Side-chain substitutions in a nanobody against a thioredoxin domain-containing protein

A helical asparagine, its amide able both to donate and to accept hydrogen bonds, marked the binding site on the target, a thioredoxin domain-containing protein from Prevotellaceae. The structures and binding outcomes described here were all predicted by computation, and none was measured.

Target sequence: MAKSPYFDETEKERIGFKLKLARKNLPGTQATNISFMQEDGKPHQLSDYRGKKVILYFYDPDCENCHKISAWLDKQTIPAGFSLLRIVADNRLSTIYGLKAMPTIYLLDKENKVILKDCTPEQLMEALRGNENRK

Starting nanobody: EVQLVESGGGLVQPGGSLRLSCAASGRTDSIKTMGWFRQAPGKGRELVASFWLRSGSTFYPDSVEGRFTISRDNAKRMVYLQMNSLRAEDTAVYYCAASRIRGALEFAEYWGQGTQVTVSS

In silico complex, binder last:
Amino acid sequence: MAKSPYFDETEKERIGFKLKLARKNLPGTQATNISFMQEDGKPHQLSDYRGKKVILYFYDPDCENCHKISAWLDKQTIPAGFSLLRIVADNRLSTIYGLKAMPTIYLLDKENKVILKDCTPEQLMEALRGNENRK
Amino acid sequence: EVQLVESGGGLVQPGGSLRLSCAASGRTDSIKTMGWFRQAPGKGRELVASFWLRSGSTFYPDSVEGRFTISRDNAKRMVYLQMNSLRAEDTAVYYCAASRIRGALEFAEYWGQGTQVTVSS
């Protein structure tokens, strides 16, 4: 237990980073706007997808767990009113969004406010099944 | 089990250049990301360069983009920060950081002790 008044400066900074990153894109706040490339080879902005709820799926093509989650997503029926955005996470996007690991999934409302941050596939499916698209 | 040692800091005039080195030792085969942070007096640490070792993907904040370049020496487990066009506001202790995961380097598990860079006329 860290009770010492001489707490290490490096550990203090690590705690500060964790707090800073935990505060990024909190549920209920506006998701950070980002530019990314889609499969059409053209740049897109997250702000262009307002009007539908958005599933942000950040993945790394070289990540084994990402292969599993991508395959799982391929089997899911995405309800009308949702956009699924599959985004290759490079160093820039990972840094800007404060991503801890790959894969990372966010669920946004139709104004791009965060509903779920860093959610599991199970949490995502519960939200998709329970969503009546009332807003 | 992973140790990072920075070197190459010093005193330099505005507009000058320095090259920092970070030597990684220990169980380094699982390290996926490395980079540099800096901490000016009275301020928190901030990222200045990030490098994903396998893909070569980099990131620089606007404050140093175009002036700083991160690179790797594959043979020696070394990561370098080339700092050009240095300004007084670049004065800080520079820390090397490394992580076993791909993601924001702020989550890094391993940190060096730091090397002082002072930009002064």

Residues were numbered sequentially along each chain, without an antibody numbering scheme. In the starting model, the binder's CDR2 surrounded that asparagine, target Asn91, while CDR3 reached the target loops bearing Asp60, Asp62 and Leu99. The framework lay against target Thr10, Glu13 and Phe17. Each variant was made from, and compared with, the best design so far, called the reference.

Variant 1. When Phe59 to Tyr and Glu109 to Phe were put into the binder, predicted affinity fell sharply. In the reference, Phe59 of CDR2 rested against target Asn91, Arg92 and Thr95, whereas Glu109 of CDR3 only grazed target Arg14. The variant could not be placed reliably, so the added hydroxyl and the new aromatic ring both remained suspects.

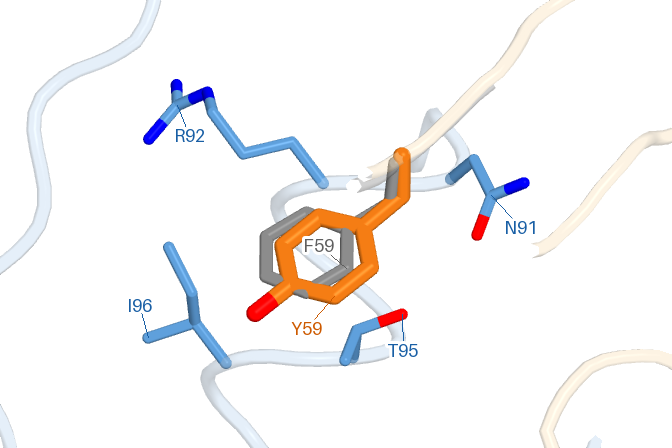
Phe59 to Tyr overlaid on the reference pose, with the old side chain gray, the new one orange, and target Asn91, Arg92, Thr95 and Ile96 blue. Each close-up shows one of several predicted models, with close polar atoms joined by dashes; the text counts only contacts that most of the models share.

Variant 2. With Arg102 changed to Met in CDR3, the binder was predicted to bind more weakly than the reference. Arginine had formed salt bridges with target Asp60 and Asp62; methionine merely lay against Asp60. A nonpolar side chain was probably a poor partner for these carboxylates.

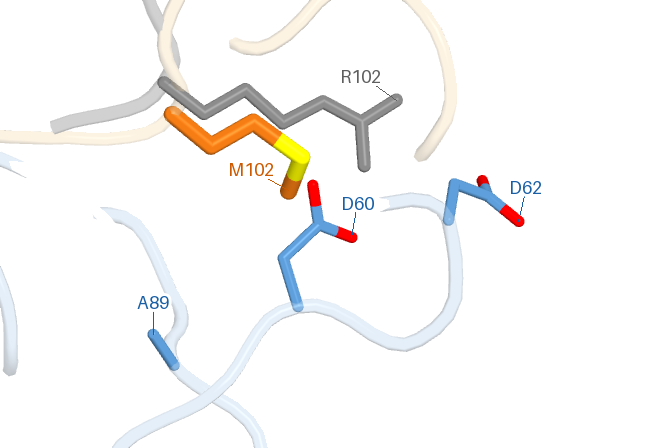
Arg102 to Met beside target Asp60, Asp62 and Ala89.

Variant 3. What Ala104 to Val did was greatly reduce modelled binding. This CDR3 alanine sat against target Gly98 and shared a main-chain hydrogen bond with target Leu99. Backbones that approach so closely may leave little room for a branched side chain, although no dependable structure emerged to confirm this.

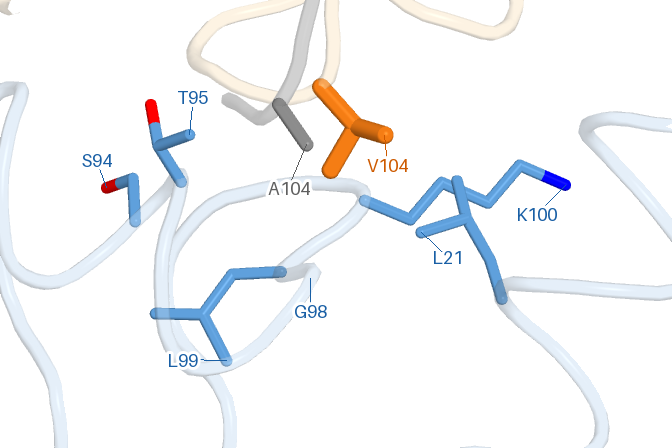
Ala104 to Val overlaid on the reference pose, near target Leu21, Gly98 and Leu99.

Variant 4. Within the binder, the Arg102 to Asn substitution increased predicted affinity. The salt bridges gave way to a hydrogen bond with target Asp60. Binder Lys32 gained a hydrogen bond to the backbone of target Asp62, and binder Phe107 reached target Lys18, although binder Arg45 lost its backbone hydrogen bond with target Glu13. The shorter amide may have kept a polar link while letting neighbouring residues settle closer. This variant became the reference.

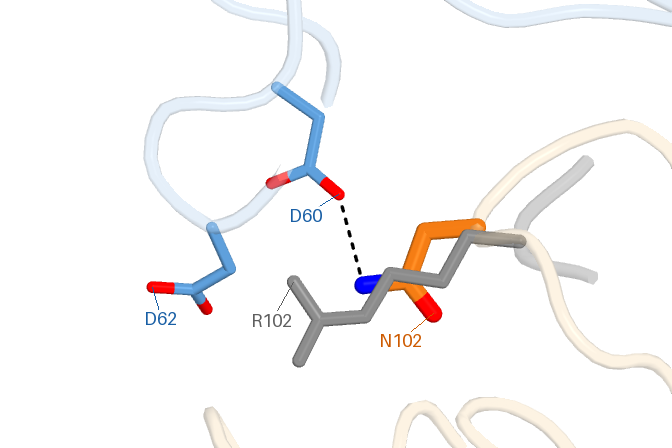
Arg102 to Asn beside target Asp60 and Asp62.

Variant 5. Once Ser50 to Gly and Arg54 to Leu were applied, computed binding went down steeply. In CDR2, Ser50 had hydrogen-bonded to target Asn91, and Arg54 had leaned on target Asp62. Glycine lacks the hydroxyl, and leucine offers an aspartate no complementary charge. Either loss could have mattered, but the variant had no trustworthy binding geometry to inspect.

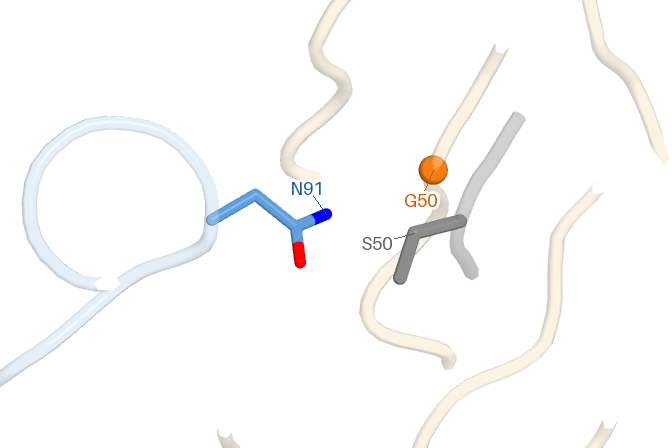
Ser50 to Gly beside target Asn91.

Variant 6. The effect of Ala104 to His on predicted binding, judged against the reference, was a large reduction. Histidine kept alanine's contacts with target Gly98 and Leu99 and added others with Phe17, Leu21 and Thr95. However, binder Arg45 and Trp111 came away from target Phe17, and binder Lys32 lost its hydrogen bond. The bulky ring apparently made local contacts at the expense of the wider fit.

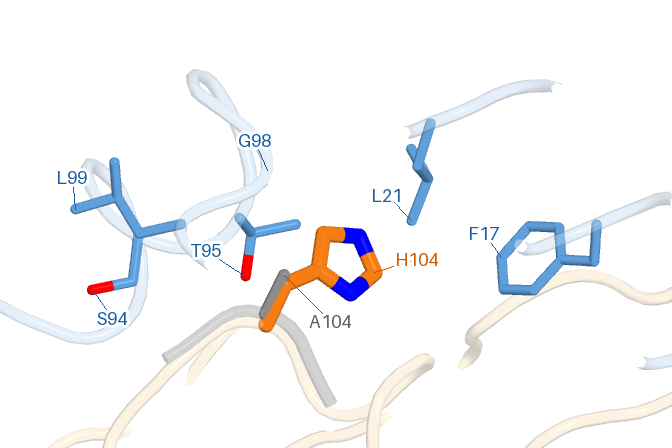
Ala104 to His among target Phe17, Leu21, Thr95, Gly98 and Leu99.

Variant 7. When Lys32 to Val was introduced into CDR1, expected affinity fell markedly. Lysine had hydrogen-bonded to the backbone of target Asp62, whereas the short, nonpolar valine made no lasting contact. Binder Trp111 also parted from target Arg14, so the cost may have extended beyond the missing bond.

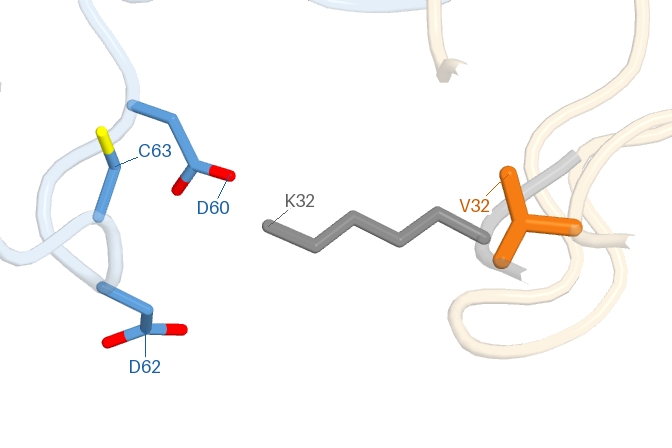
Lys32 to Val near target Asp60, Asp62 and Cys63.

Variant 8. With Ile101 changed to Leu in CDR3, the binder was computed to bind more weakly than the reference. Isoleucine had packed against target Ala101; leucine only brushed Ala101 and Lys100. Binder Arg45 recovered its backbone bond with target Glu13, but binder Lys32 lost its bond to target Asp62. Since these side chains are isomers, shape was the likely cause.

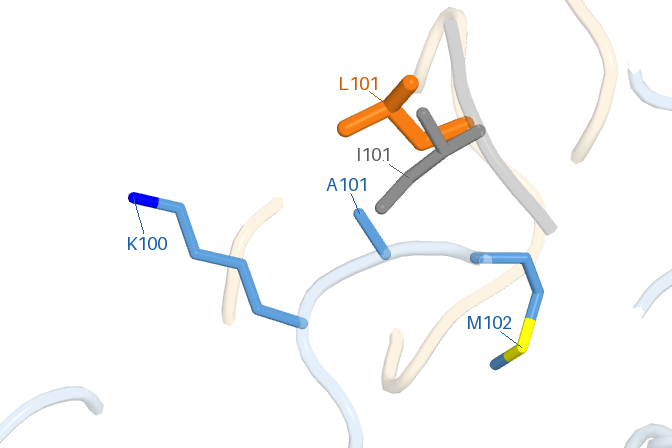
Ile101 to Leu beside target Lys100, Ala101 and Met102.

Variant 9. What Ser50 to Thr and Trp52 to Gln did together was severely reduce predicted binding. Binder Trp52 had covered target Ala89, Asp90, Asn91 and Ser94, a broad surface that glutamine would struggle to match. Threonine kept the hydroxyl but added a methyl group that might have crowded Asn91. No convincing complex resulted, and the two effects could not be separated.

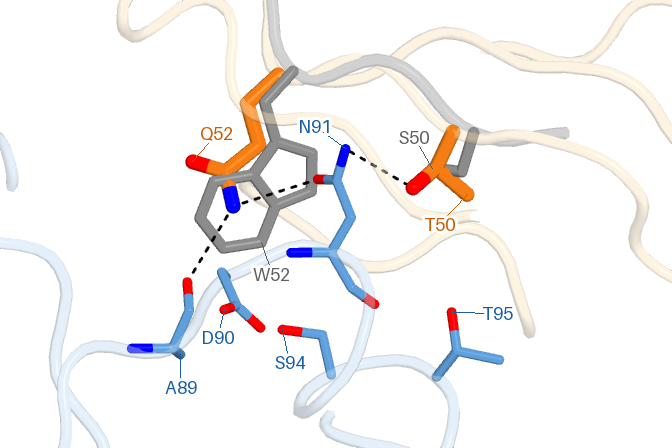
Trp52 to Gln and Ser50 to Thr near target Ala89, Asp90, Asn91 and Ser94.

Variant 10. Within CDR3, the substitutions Gly103 to Asn and Ala104 to Val greatly decreased modelled affinity. Gly103 had lightly touched target Ser94, Leu99 and Met102, next to the backbone pairing of binder Ala104 with Leu99. The variant's placement was uncertain, but Val104 alone had already had that effect, so little could be learned about Asn103.

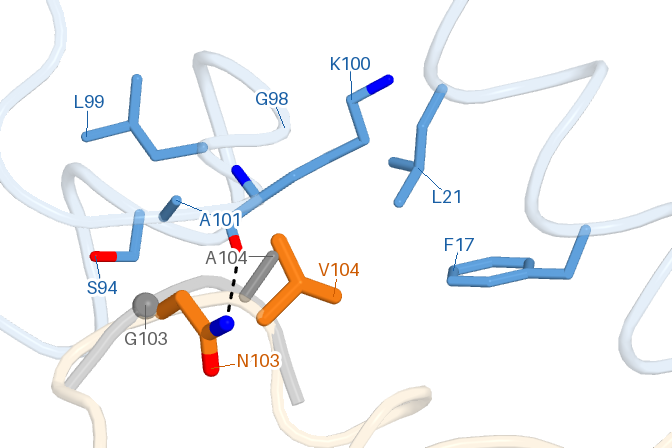
Ala104 to Val and Gly103 to Asn near target Ser94, Gly98 and Leu99.

Variant 11. Once Ser50 to Arg and Gly103 to Ser were applied, predicted binding dropped far below that of the reference. A long, charged side chain replaced the small hydrogen-bonding partner of target Asn91, and serine added bulk where glycine had skimmed target Leu99 and Met102. Crowding at either position was plausible, though unverifiable without a reliable pose.

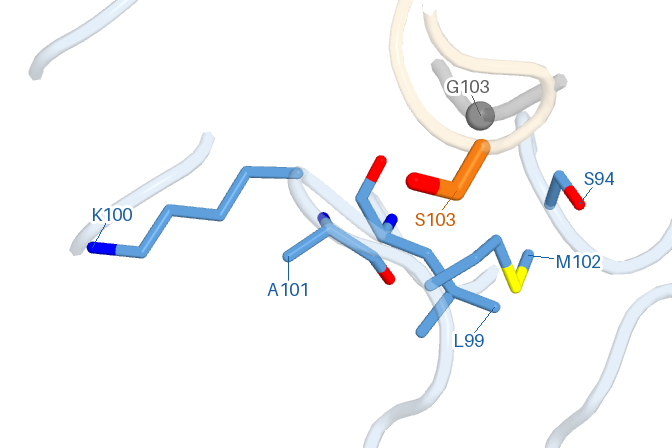
Gly103 to Ser overlaid on the reference pose, near target Ser94, Leu99 and Met102.

Variant 12. The effect of Trp52 to Met and Arg54 to His on computed binding was a heavy loss. Flexible methionine replaced the flat ring that had lain over target Asn91 and its neighbours, while shorter, mostly neutral histidine replaced the arginine beside target Asp62. The binder found no well-defined position, and neither substitution could be singled out.

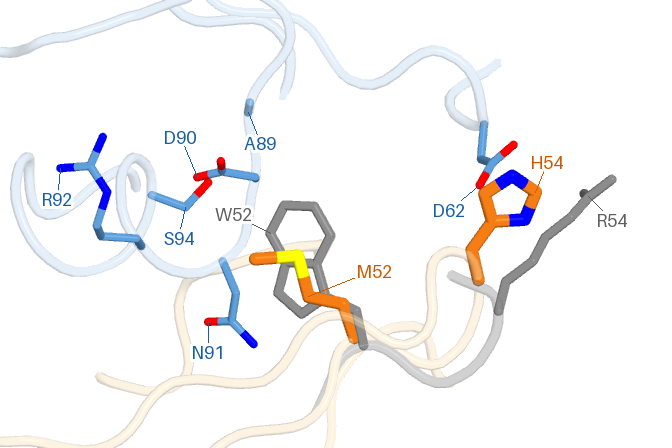
Trp52 to Met and Arg54 to His overlaid on the reference pose, near target Asp62, Ala89, Asp90 and Asn91.

Variant 13. When Asn102 to Ser was put into the binder, predicted affinity fell steeply. Serine still hydrogen-bonded to target Asp60, but binder Lys32 lost its bond to target Asp62, and binder Phe107 left target Leu99. Asparagine's longer reach may have positioned the loops better, although the contacts only partly explained so large a fall.

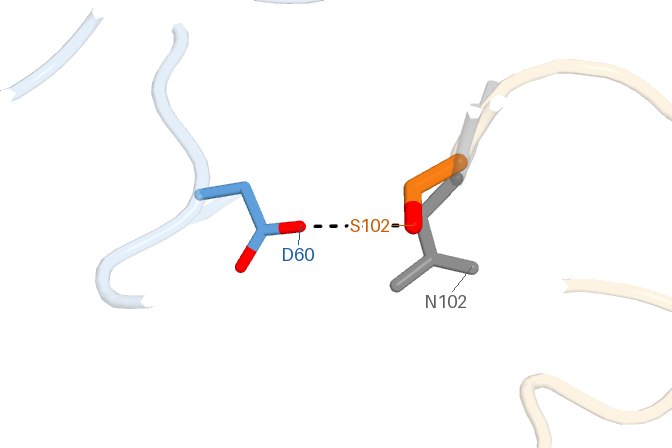
Asn102 to Ser beside target Asp60.

Variant 14. Carrying Ala104 to Pro and Phe107 to Trp, the binder was expected to bind more weakly than the reference. Proline touched more of the target, including Leu21, Ser94 and Thr95, but lost the main-chain bond to Leu99, perhaps because it has no amide hydrogen. Tryptophan kept phenylalanine's contacts with target Lys18, Leu21 and Lys100, but not Leu99. Binder Lys32 and Asn102 also lost their hydrogen bonds to the target. Either substitution could have been responsible.

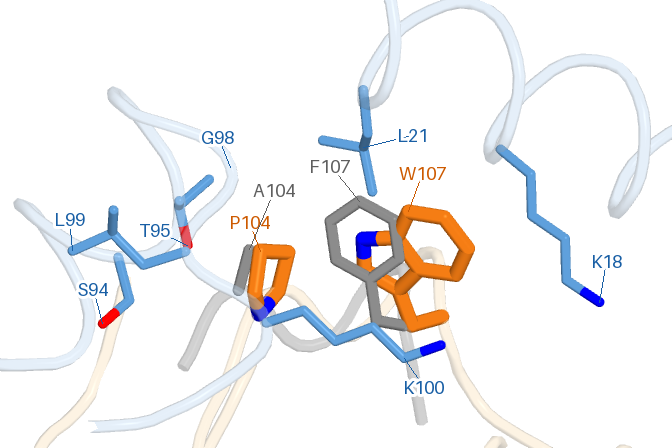
Ala104 to Pro and Phe107 to Trp among target Lys18, Leu21, Gly98, Leu99 and Lys100.

Variant 15. What Ile101 to Gln and Phe107 to Tyr did together was boost predicted binding. Glutamine still lay against target Ala101, and tyrosine retained target Leu21, Leu99 and Lys100 while releasing Lys18. Framework Gln39 gained packing and a hydrogen bond with target Glu9, and binder Arg45 regained its backbone bond with target Glu13. The bond from binder Lys32 disappeared, showing that it was dispensable here. Adding polarity while preserving most of the packing may have suited this surface, but neither substitution was tested alone. This variant became the reference.

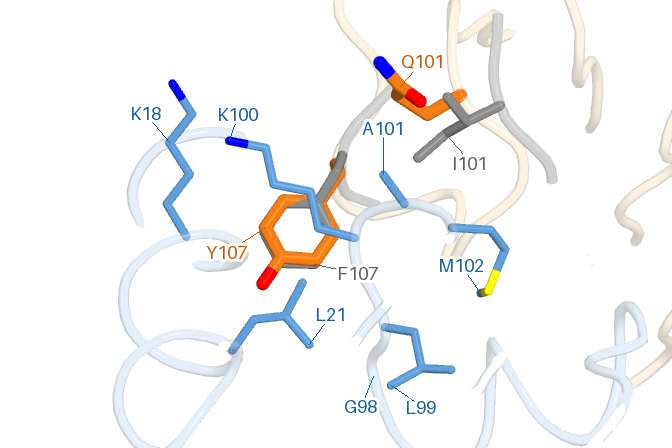
Phe107 to Tyr and Ile101 to Gln among target Leu21, Leu99, Lys100 and Ala101.

Variant 16. Within CDR3, the Glu106 to Ile substitution decreased computed affinity. Isoleucine kept glutamate's contact with target Phe17 and also reached Leu21. Yet binder Gln39 lost its hold on target Glu9, and binder Arg45 its hydrogen bond to target Thr10. The extra hydrophobic contact seemingly did not repay these framework losses.

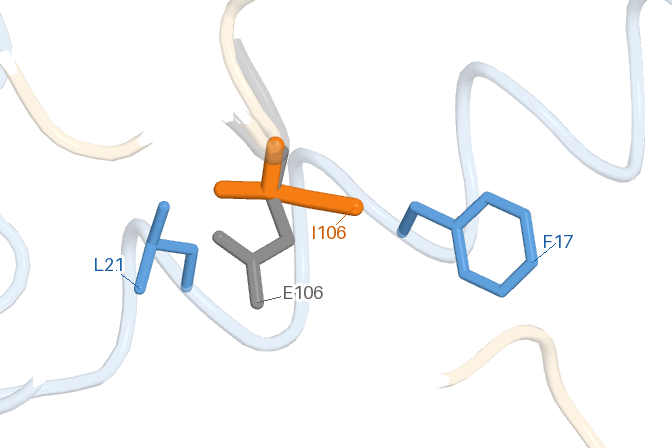
Glu106 to Ile beside target Phe17 and Leu21.

The best design was variant 15, which carried Ile101 to Gln, Arg102 to Asn and Phe107 to Tyr. It was predicted to bind far better than the starting nanobody, and its interface was modelled with confidence.

Final nanobody: EVQLVESGGGLVQPGGSLRLSCAASGRTDSIKTMGWFRQAPGKGRELVASFWLRSGSTFYPDSVEGRFTISRDNAKRMVYLQMNSLRAEDTAVYYCAASRQNGALEYAEYWGQGTQVTVSS

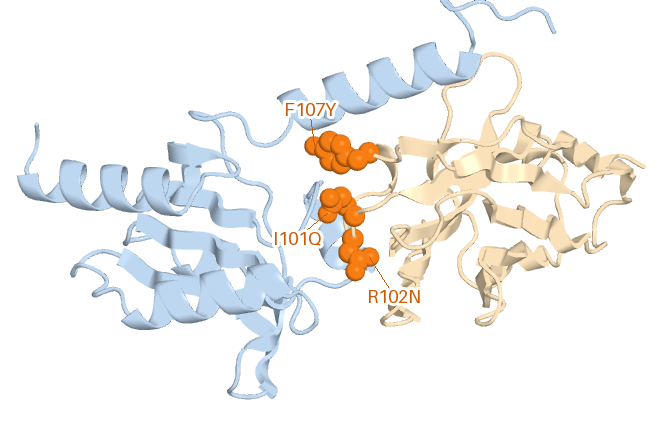
The final complex, with the target pale blue, the binder pale orange, and side chains that differ from the start as orange spheres.

Around target Asn91, the predictions favored keeping the original CDR2: small hydrogen-bonding Ser50 and Ser57, aromatic Trp52 and Phe59, and Arg54 toward target Asp62. That evidence came only from paired substitutions, and Ser57 was never varied. Also untested were framework Phe37, Gln39, Arg45 and Trp111, which between them supplied packing around target Phe17 and hydrogen bonds to Glu9, Thr10 and Glu13.

In CDR3, the predictions favored asparagine at 102 facing target Asp60, a small alanine at 104 paired with the backbone of target Leu99, and polar Gln101 together with aromatic Tyr107. They also preferred Glu106 to isoleucine and, in CDR1, Lys32 to valine. They weighed against bulk at 104, nonpolar replacements near the target's aspartate pair, and added local packing that cost contacts elsewhere in the interface.